The target is a transcriptional regulator with an XRE-family HTH domain from Treponema, and the sequence may be just one domain of it: MSDFWRRVDEELEYLGKNRTYLANKCEFSLTNFNLGIKRGSIPSADTAVKIAAVLGVSVEYLVNGTDNANSSKNHEEEQNQLRLYRKHSEIIKKCEELSSEKEKLLVDFLDKFSKC

The starting binder is an antibody Fv, its heavy (H:) and light (L:) chains each numbered sequentially: VH: EVQLQESGPSLVKPSQTLSLTCSVTGDIDKADNLSWIRKFPGNKLEYMGYIINYDITGYHPSLKSRISITRDTSKNQHYLQLSSVTTEDTATYYCANEDLEYWGEGTLVTVSA VL: DIVLTQSPATLSVTPGDSVSLSCRASQSIEKFLHWYQQKSHESPRLLIKYVSTLVSGIPSRFSGSGSGTDFTLSINSVETEDFGMYFCQQSFNNPPTFGGGTKLEIK

Predicted starting complex, target first:
């Protein structure tokens, strides 16, 4: 499966949606949509724009995995931060309830856990 | 036109694994991606999970520890396994395509000692 | 999970009557609401997808309306083959969920 479609499925999972939802929002048949995924083909630019708009991400992110630096630095940084916030919002909300000391302990725990 | 047909044992003992097969015939491209649904006594329908392109699966959270959905594309067959069953798993089990347009005939599975 | 509440639970009518079946969602599901018919000893049959799109082969006496949280299935001039169970189903959020059903029975 191409990286484009893998990222589409990841964003759908984050949103709690499925391919049926996406196909309908983009006005595609689900069958044609799934054939493109099976073949691993990247969609036309017109289709990619519709998909990105529904998912709330950039076409550049879906194609490349990061927003391109050719846009404004501040805009790119803001889009990346919003994407990460959406991805990890439950953790971020819980961290707002912590003292600075407890946050440091949590960061240390995560560092040790990630190396397991 | 696509046809789906469930098969498997109609009686399963508690703590055993329920195993069902969905056979796809006819226009098989219409049911390449497939879902499993069950209907409890009392007419409650529950979506159990799916298998889609590249064998990606998704399961209902309440079943995630006990359910496995797989397929064999060379046989046009899909498989449901539900482990550690109880009498609460007694239901009619259906397979259906991804957008739930084409359904199998359903098979009643009774879980009793 | 999105809860779909169907009412009434049972609807008794005479053939030729026109009826409306209600489905209410616990949150907005936009247009991602579908209707199924299930007769005794049969599998569910998709009637209407996305609120109002009639599936090919389904009689034109069936229609659907609504949006957001309130949805209606209408049957104009009920025929004897229409008696059975009717379910709504949402595809807006995972997992997909179904309503509890409305039984349409002969008076």
């Amino acid at each position: 499966m191409s990286d484009f479609w893998r990222r589409v499925d990841e964003e759908l999972e984050y949103l709690g949606k499925n391919r049926t939802y996406l196909a309908n929002k983009c006005e595609f048949s689900l069958t044609n949509f799934n054939l493109g995924i099976k073949r691993g083909s990247i969609p036309s630019a017109d289709t990619a724009v519709k998909i990105a708009a529904v998912l709330g991400v950039s076409v550049e992110y879906l194609v490349n995995g990061t927003d391109n630096a050719n846009s404004s630095k501040n805009h790119e940084e803001e889009q990346n931060q919003l994407r990460l916030y959406r991805k990890h919002s439950e953790i971020i909300k819980k961290c707002e309830e912590l003292s600075s000391e407890k946050e440091k302990l949590l960061v240390d725990f995560l560092d040790k856990f990630s190396k397991c | 036109e696509v046809q789906l047909q469930e098969s498997g044992p109609s009686l399963v003992k508690p703590s055993q694994t329920l195993s069902l097969t969905c056979s796809v015939t006819g226009d098989i491209d219409k049911a390449d991606n497939l879902s499993w649904i069950r209907k409890f006594p009392g007419n409650k329908l529950e979506y159990m999970g799916y298998i889609i392109n590249y064998d990606i699966t998704g399961y209902h959270p309440s079943l995630k520890s006990r359910i496995s959905i797989t397929r064999d594309t060379s046989k046009n067959q899909h498989y449901l396994q539900l482990s550690s069953v109880t009498t609460e798993d007694t239901a009619t089990y259906y397979c259906a395509n991804e957008d739930l347009e084409y359904w199998g005939e359903g098979t009643l599975v009774t879980v009793s000692a | 999970d999105i809860v779909l509440t169907q009412s009434p639970a049972t609807l008794s009518v005479t053939p030729g009557d026109s009826v409306s079946l209600s489905c209410r969602a616990s949150q907005s599901i936009e247009k991602f609401l579908h209707w199924y018919q299930q007769k005794s000893h049969e599998s569910p049959r998709l009637l209407i997808k996305y609120v109002s799109t009639l599936v090919s082969g389904i009689p034109s006496r069936f229609s659907g309306s609504g949006s957001g949280t309130d949805f209606t299935l209408s049957i104009n001039s009920v025929e004897t083959e229409d008696f059975g169970m009717y379910f709504c189903q949402q595809s807006f959020n995972n997992p997909p969920t179904f309503g509890g059903g409305t039984k349409l029975e002969i008076k």

All structures here are models of target and binder together, and every binding outcome is predicted from them rather than measured.

## Mutant 1: L:E30L/L:Y50K

The starting design is the current lead. Its L:E30, in CDR-L1, forms a salt bridge with target K25, and L:Y50, in CDR-L2, rests against N24 on the same target helix. The changes replace the acid with leucine and the aromatic ring with lysine.

This mutant scores far below the lead and is dropped. The model cannot place it on the target with confidence, so there are no new contacts to read. Removing a negative charge and adding a positive one near a target lysine is plausibly unfavorable, though either change could be responsible.

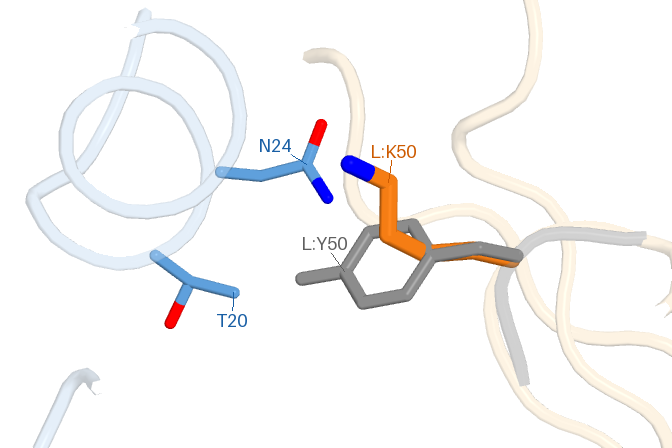
L:Y50K near target T20 and N24, with the mutant laid onto the earlier design's pose; the old side chain is gray, the new one orange and target residues blue. Here and below, any dashes link polar atoms that lie close in one sampled model; the discussion ignores those that don't recur across predictions.

## Mutant 2: H:N53T

H:N53, in CDR-H2, hydrogen bonds to target R19 and lies against target I37. Threonine is also small and polar, but branches close to the backbone.

The mutant is predicted to bind better and becomes the current lead. H:T53 retains both contacts and also packs against target K38, while L:N94 loses a hydrogen bond to target N18. Threonine probably suits this mixed surface because it offers a hydroxyl for hydrogen bonding and a methyl group for the nonpolar parts of nearby side chains.

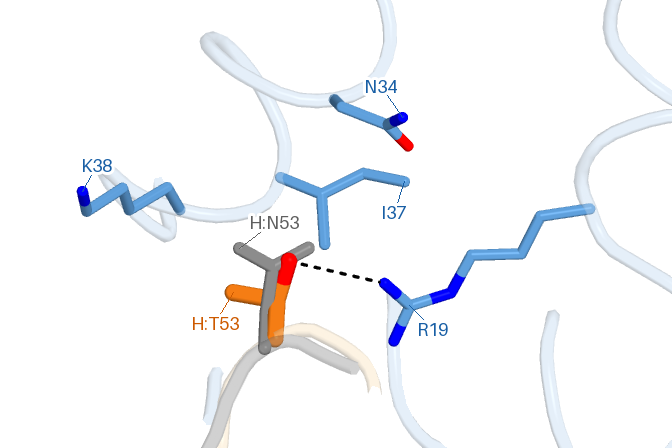
H:N53T with target R19, N34, I37 and K38.

## Mutant 3: L:Y50F/L:F92G

L:Y50 loses the hydroxyl from the ring that contacts target N24. L:F92, in CDR-L3, loses its whole side chain; it packs against target Y21 and makes a backbone hydrogen bond to target K17.

By the score, the pair is far inferior to the lead. L:F50 still meets N24 and L:G92 keeps the backbone bond, but the packing on Y21 is gone, and H:Y54 slips off target I37. Losing the ring at L:92, and gaining glycine's flexibility, is the likelier cause, although the missing hydroxyl may contribute.

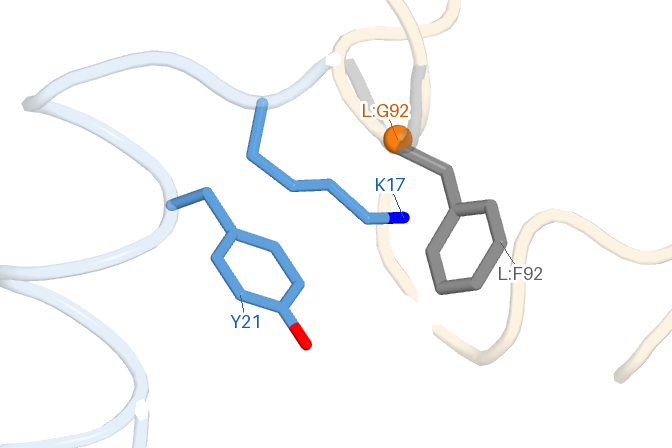
L:F92G with target K17 and Y21.

## Mutant 4: H:Y54K/L:F92I

H:Y54, in CDR-H2, covers target M1 and I37 and hydrogen bonds to the backbone of target I37 and K38. It becomes lysine, while L:F92, the partner of target Y21, becomes isoleucine.

Predicted binding is much worse. H:K54 finds no lasting contact, and its neighbors suffer too: H:T53 leaves K38 and H:I56 leaves M1. A new salt bridge from H:D29 to K38 does not compensate. L:I92 keeps both contacts of the phenylalanine, so the visible damage lies around CDR-H2, where a flexible cation seems a poor substitute for a ring beside target K38 and R39. The isoleucine may still carry a cost of its own.

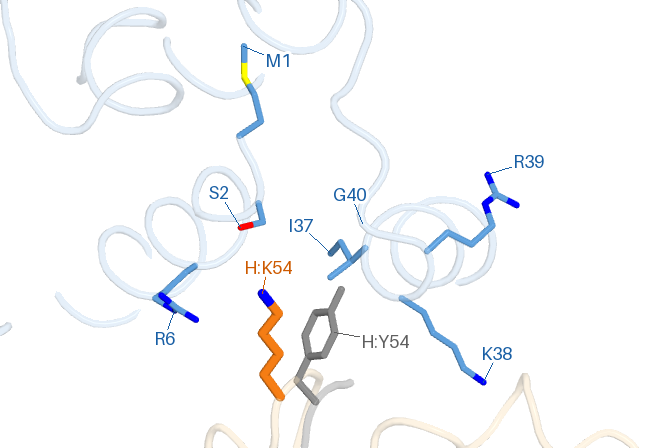
H:Y54K with target residues including M1, I37, K38 and R39.

## Mutant 5: H:D32T/L:N94Y

H:D32, in CDR-H1, makes a salt bridge with target K38. L:N94, in CDR-L3, sits against the target loop at G16 and K17 and hydrogen bonds to the backbone of both. They become threonine and tyrosine.

The result falls far below the lead, and no reliable pose emerges. Threonine cannot supply the charge that pairs with K38, and tyrosine may be too large for so close an approach to the loop. Their separate effects are unknown.

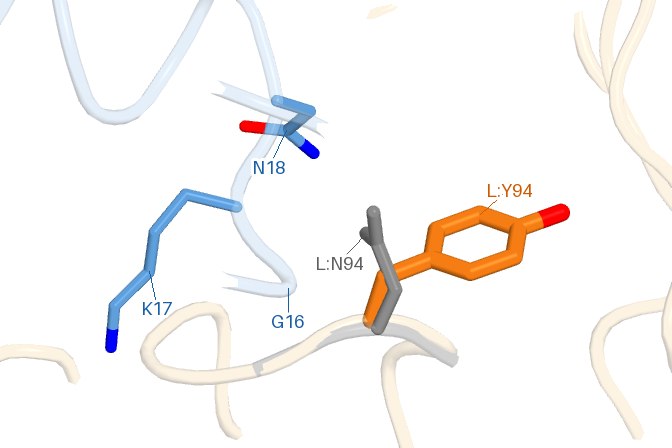
L:N94Y near target G16, K17 and N18, with the mutant laid onto the earlier design's pose.

## Mutant 6: H:D32N/L:Y50V

Here H:D32, the charge partner of target K38, becomes its neutral amide. L:Y50, which lies on target N24, shrinks to valine.

This combination also scores far below the lead. Its placement on the target is too uncertain to interpret. Chemically, it gives up an ion pair in one chain and a broad packing surface in the other, and both losses could matter.

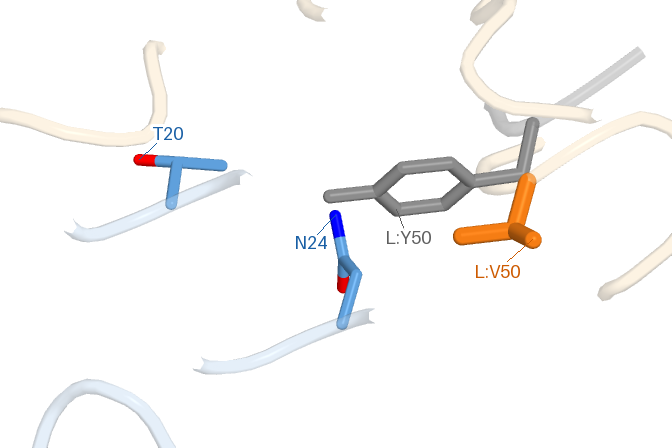
L:Y50V with target T20 and N24.

## Mutant 7: L:E30W

A single change puts tryptophan in place of L:E30, the glutamate paired with target K25.

The mutant is predicted to bind far worse, and the model finds no convincing pose. This time the loss belongs to one position. An indole ring can in principle lie against a lysine, but here it apparently cannot stand in for the salt bridge, and its bulk may add to the problem.

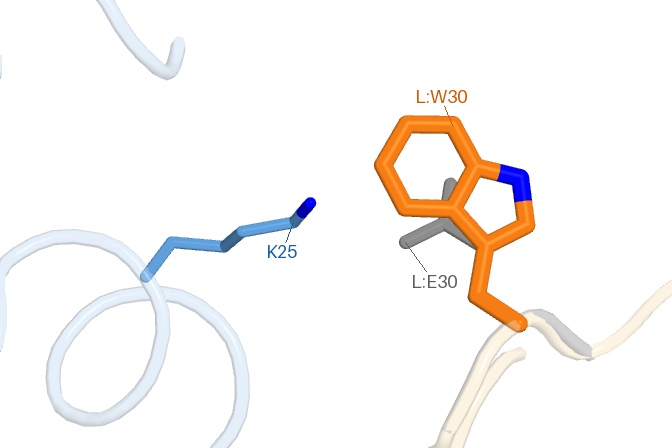
L:E30W near target K25, with the mutant laid onto the earlier design's pose.

## Mutant 8: H:D32N

The asparagine at H:32 now appears alone, replacing the aspartate that pairs with target K38.

It scores below the lead. H:N32 only grazes K38, and since the two side chains are nearly the same shape, the charge is probably what counts. The drop is smaller than in mutant 6, which suggests that L:Y50V adds to the harm there.

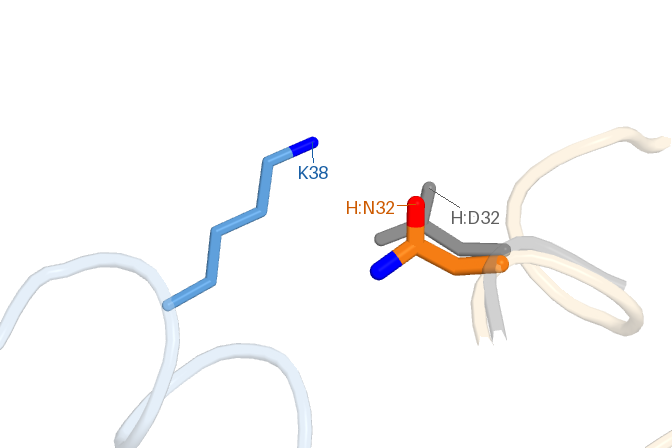
H:D32N with target K38.

## Mutant 9: H:I52W

H:I52, in CDR-H2, packs against target R19. Tryptophan offers a much larger, flatter surface.

The score is about level with that of the lead, which stays in place. H:W52 touches both R19 and target N18, and L:N94 regains its hydrogen bond to N18. However, H:T53 and H:Y54 lose their contacts with target I37. The gains and losses seem to cancel, so there is room for bulk here but no evident reward.

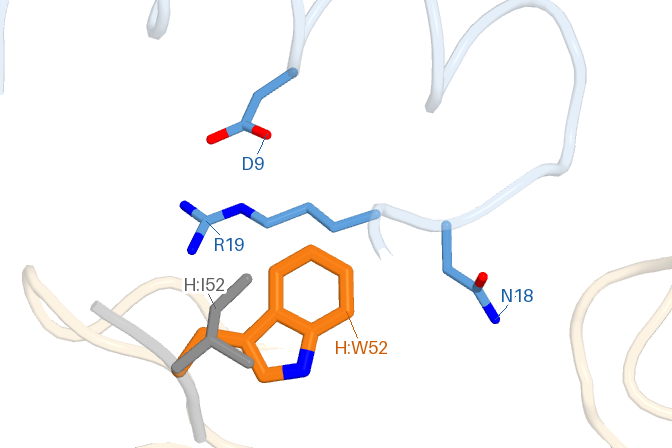
H:I52W with target D9, N18 and R19.

## Mutant 10: L:F92L

L:F92, with its ring on target Y21 and its backbone bonded to target K17, becomes leucine, which is hydrophobic but not aromatic.

The mutant is far inferior by the score. L:L92 still reaches Y21, but the bond to K17 disappears, as does the packing of H:Y54 on target I37. The phenyl ring may both fit Y21 more closely and help seat CDR-L3. This result also means that the changes at L:92 could explain much of the loss in mutants 3 and 4, even though those keep the backbone bond.

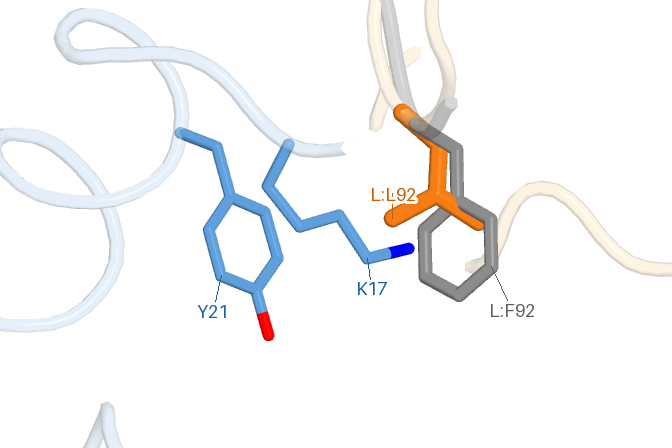
L:F92L with target K17 and Y21.

## Mutant 11: L:N93L/L:P96L

Two CDR-L3 residues become leucine. L:N93 hydrogen bonds to target K17, whereas L:P96 has no consistent contact with the target.

Together they score above the lead, and both are carried forward alongside H:N53T. L:L93 trades the hydrogen bond for packing against target G16, and L:L96 just brushes target N18. Glycine leaves the target's backbone exposed, which may give leucine a surface to cover, and removing the proline may let the binder's loop settle differently. Neither change is tested alone, so the credit goes to the pair.

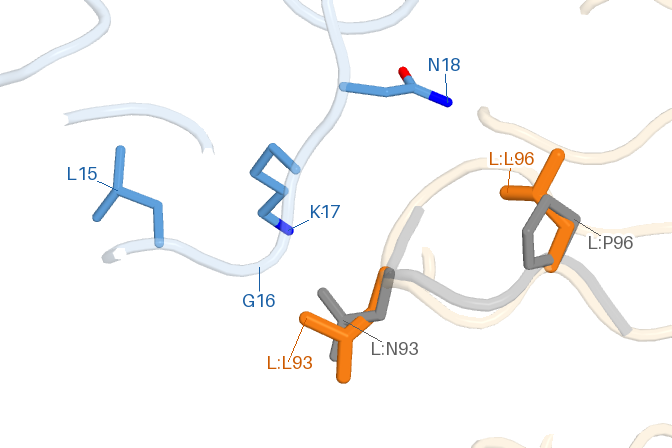
L:N93L/L:P96L with target L15, G16, K17 and N18.

## Mutant 12: H:D32W/L:E30Q

These changes alter both salt bridges at once: H:D32 to target K38 and L:E30 to target K25.

The mutant is predicted to bind worse than the new lead. Each lysine still has a partner, with H:W32 packing against K38 and L:Q30 hydrogen bonding to K25. Those neutral contacts may explain why the loss is not larger, but together they appear to be worth less than the two ion pairs.

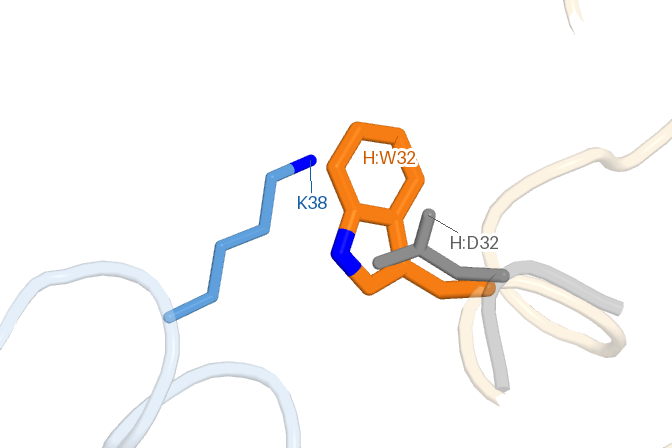
H:D32W with target K38.

## Mutant 13: H:I52V/L:F32Y

H:I52, against target R19, is shortened by one carbon. L:F32, in CDR-L1, lies across target Y21, N24 and K25 and gains a hydroxyl.

This pair is superior by the score and becomes the current lead. H:V52 still packs on R19. L:Y32 gives up K25 but stays against Y21 and N24, and now hydrogen bonds to N24. L:K31 also bonds to N24, while H:Y54 gains packing on target K38 and L:N94 on target K17. Satisfying the N24 amide while keeping the ring is an appealing explanation, though the valine's share cannot be separated out.

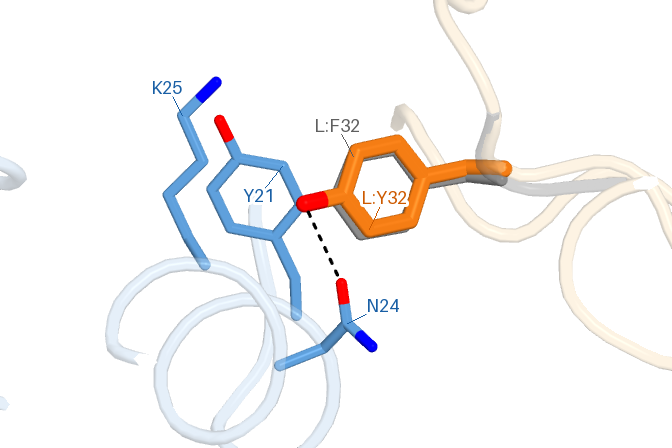
L:F32Y with target Y21, N24 and K25.

## Mutant 14: H:D99S/L:Y32L

H:D99, in CDR-H3, packs against target L30 and becomes serine. The newly introduced L:Y32, which contacts target Y21 and hydrogen bonds to target N24, becomes leucine.

The score drops far below the lead's. H:S99 hardly reaches L30, and L:L32 packs on target T20, Y21 and N24 without the hydrogen bond. The heavy chain's contacts also rearrange: H:T53 and H:Y54 release target K38, H:D29 and H:D32 gain contacts with it, and H:I56 meets target D9. The new contacts apparently do not replace the lost ones, and either change could be behind this.

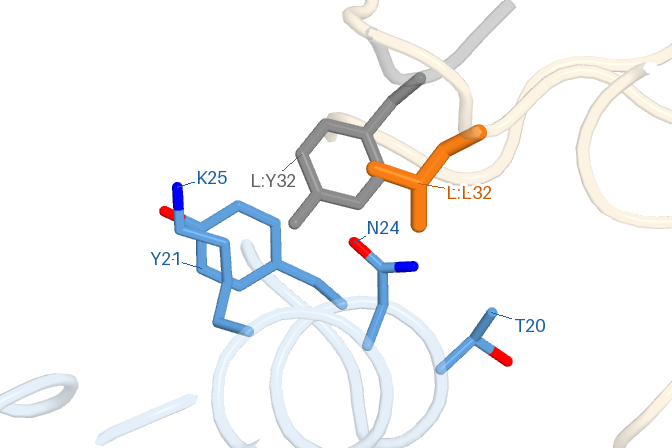
L:Y32L with target T20, Y21, N24 and K25.

## Mutant 15: L:Y50M/L:F92Y

Methionine replaces L:Y50 against target N24, and a hydroxyl is added to L:F92, which contacts target Y21 and K17.

Predicted binding is far worse. Both new residues keep the contacts of the old ones, but L:K31 and L:Y32 lose their hydrogen bonds to N24, and L:Y32 no longer packs against it. The L:Y50 ring may support that cluster, or the extra hydroxyl at L:92 may displace it. A change can evidently preserve its own contacts while disturbing those nearby.

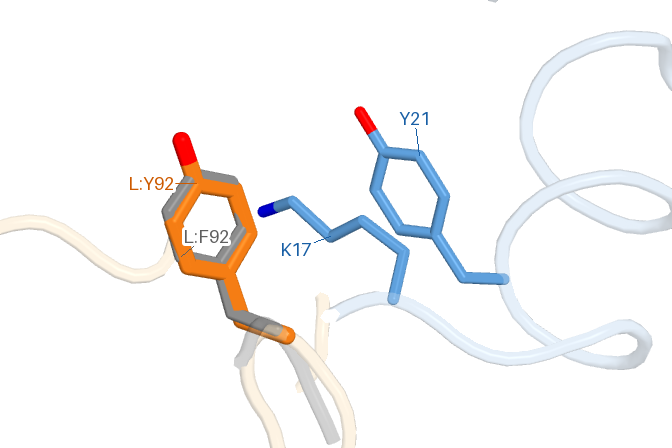
L:F92Y with target K17 and Y21.

## Mutant 16: H:D99S/L:S91R

H:D99, the contact with target L30, again becomes serine. L:S91, a small CDR-L3 residue in light contact with target Y21, becomes arginine.

The mutant scores far below the lead and has no dependable pose. A long cation may crowd the interface, especially on a target face already rich in lysine and arginine. Because H:D99S occurs in mutant 14 as well, it could also account for the loss.

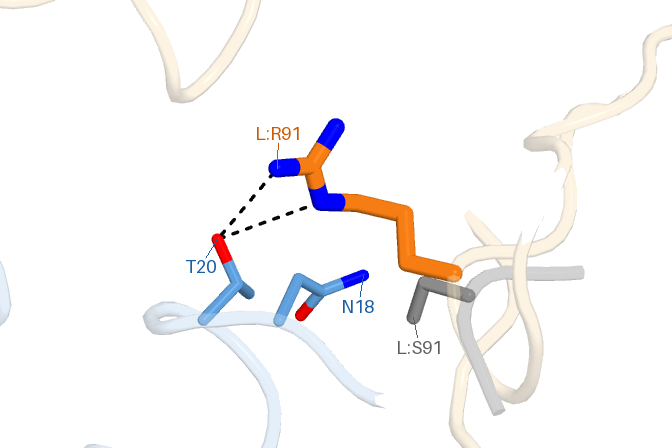
L:S91R with target N18 and T20.

## Mutant 17: L:E30W/L:Y50R

Tryptophan replaces L:E30, the partner of target K25, and arginine replaces L:Y50 beside target N24.

By the score, this mutant is far inferior. The binder shifts on the target, L:W30 and L:R50 make only glancing contact with K25 and N24, and the hydrogen bonds from L:K31 and L:Y32 to N24 vanish. L:E30W alone is very costly in an earlier lead, so the arginine's contribution is uncertain.

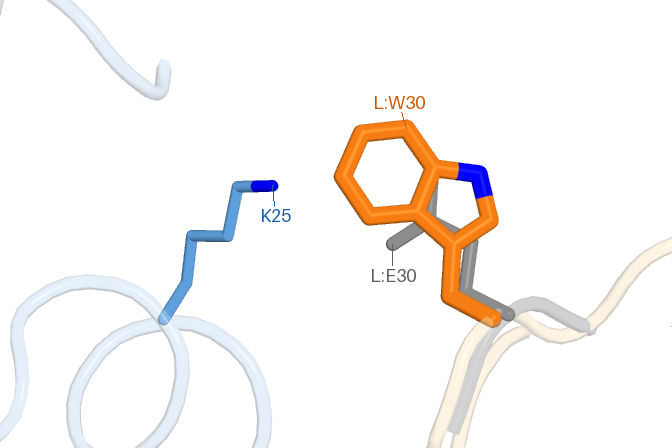
L:E30W with target K25.

## What the predictions favor

The best design overall is mutant 13, which carries H:I52V/H:N53T/L:F32Y/L:N93L/L:P96L. It scores far above the starting design, and its interface is modeled with confidence.

Its sequence is: VH: EVQLQESGPSLVKPSQTLSLTCSVTGDIDKADNLSWIRKFPGNKLEYMGYIVTYDITGYHPSLKSRISITRDTSKNQHYLQLSSVTTEDTATYYCANEDLEYWGEGTLVTVSA VL: DIVLTQSPATLSVTPGDSVSLSCRASQSIEKYLHWYQQKSHESPRLLIKYVSTLVSGIPSRFSGSGSGTDFTLSINSVETEDFGMYFCQQSFLNPLTFGGGTKLEIK

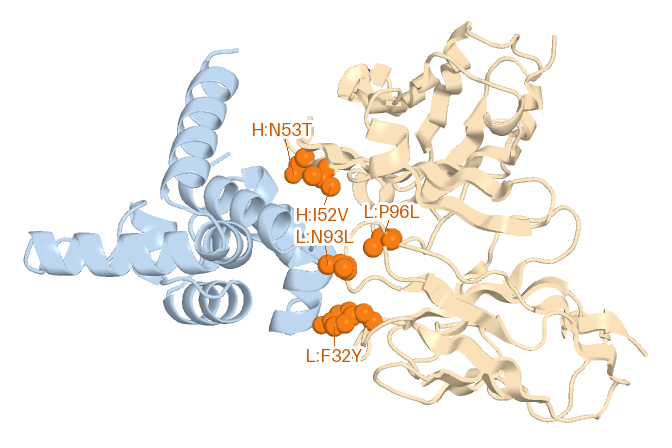
The final complex, with the target pale blue, the binder pale orange and side chains that differ from the start shown as orange spheres.

The predictions favor acids opposite two target lysines, with H:D32 facing K38 and L:E30 facing K25. Single changes support both positions. Along the target helix bearing Y21 and N24, they favor aromatic rings: phenylalanine at L:92, where even leucine is very costly, and tyrosine at L:32, which joins L:K31 in hydrogen bonding to N24. Every mutant that alters L:Y50 scores far lower, although each carries a second change.

In CDR-H2, threonine at H:53 is favored for bonding to target R19 while packing nearby, and H:Y54 appears to be an anchor against target M1 and K38. H:52 accepts hydrophobic side chains of quite different sizes. At the target's G16 to N18 loop, the favored arrangement pairs leucines at L:93 and L:96 and keeps L:N94 bonded to the target backbone. In CDR-H3, H:D99 contacts target L30 and the untested H:E98 hydrogen bonds to target T20 and N34.

The predictions argue against neutralizing the two lysine-facing acids, replacing interface rings with aliphatic side chains, or adding bulk at L:30. New positive charges also look unpromising on this basic surface, though they are only tested alongside other changes.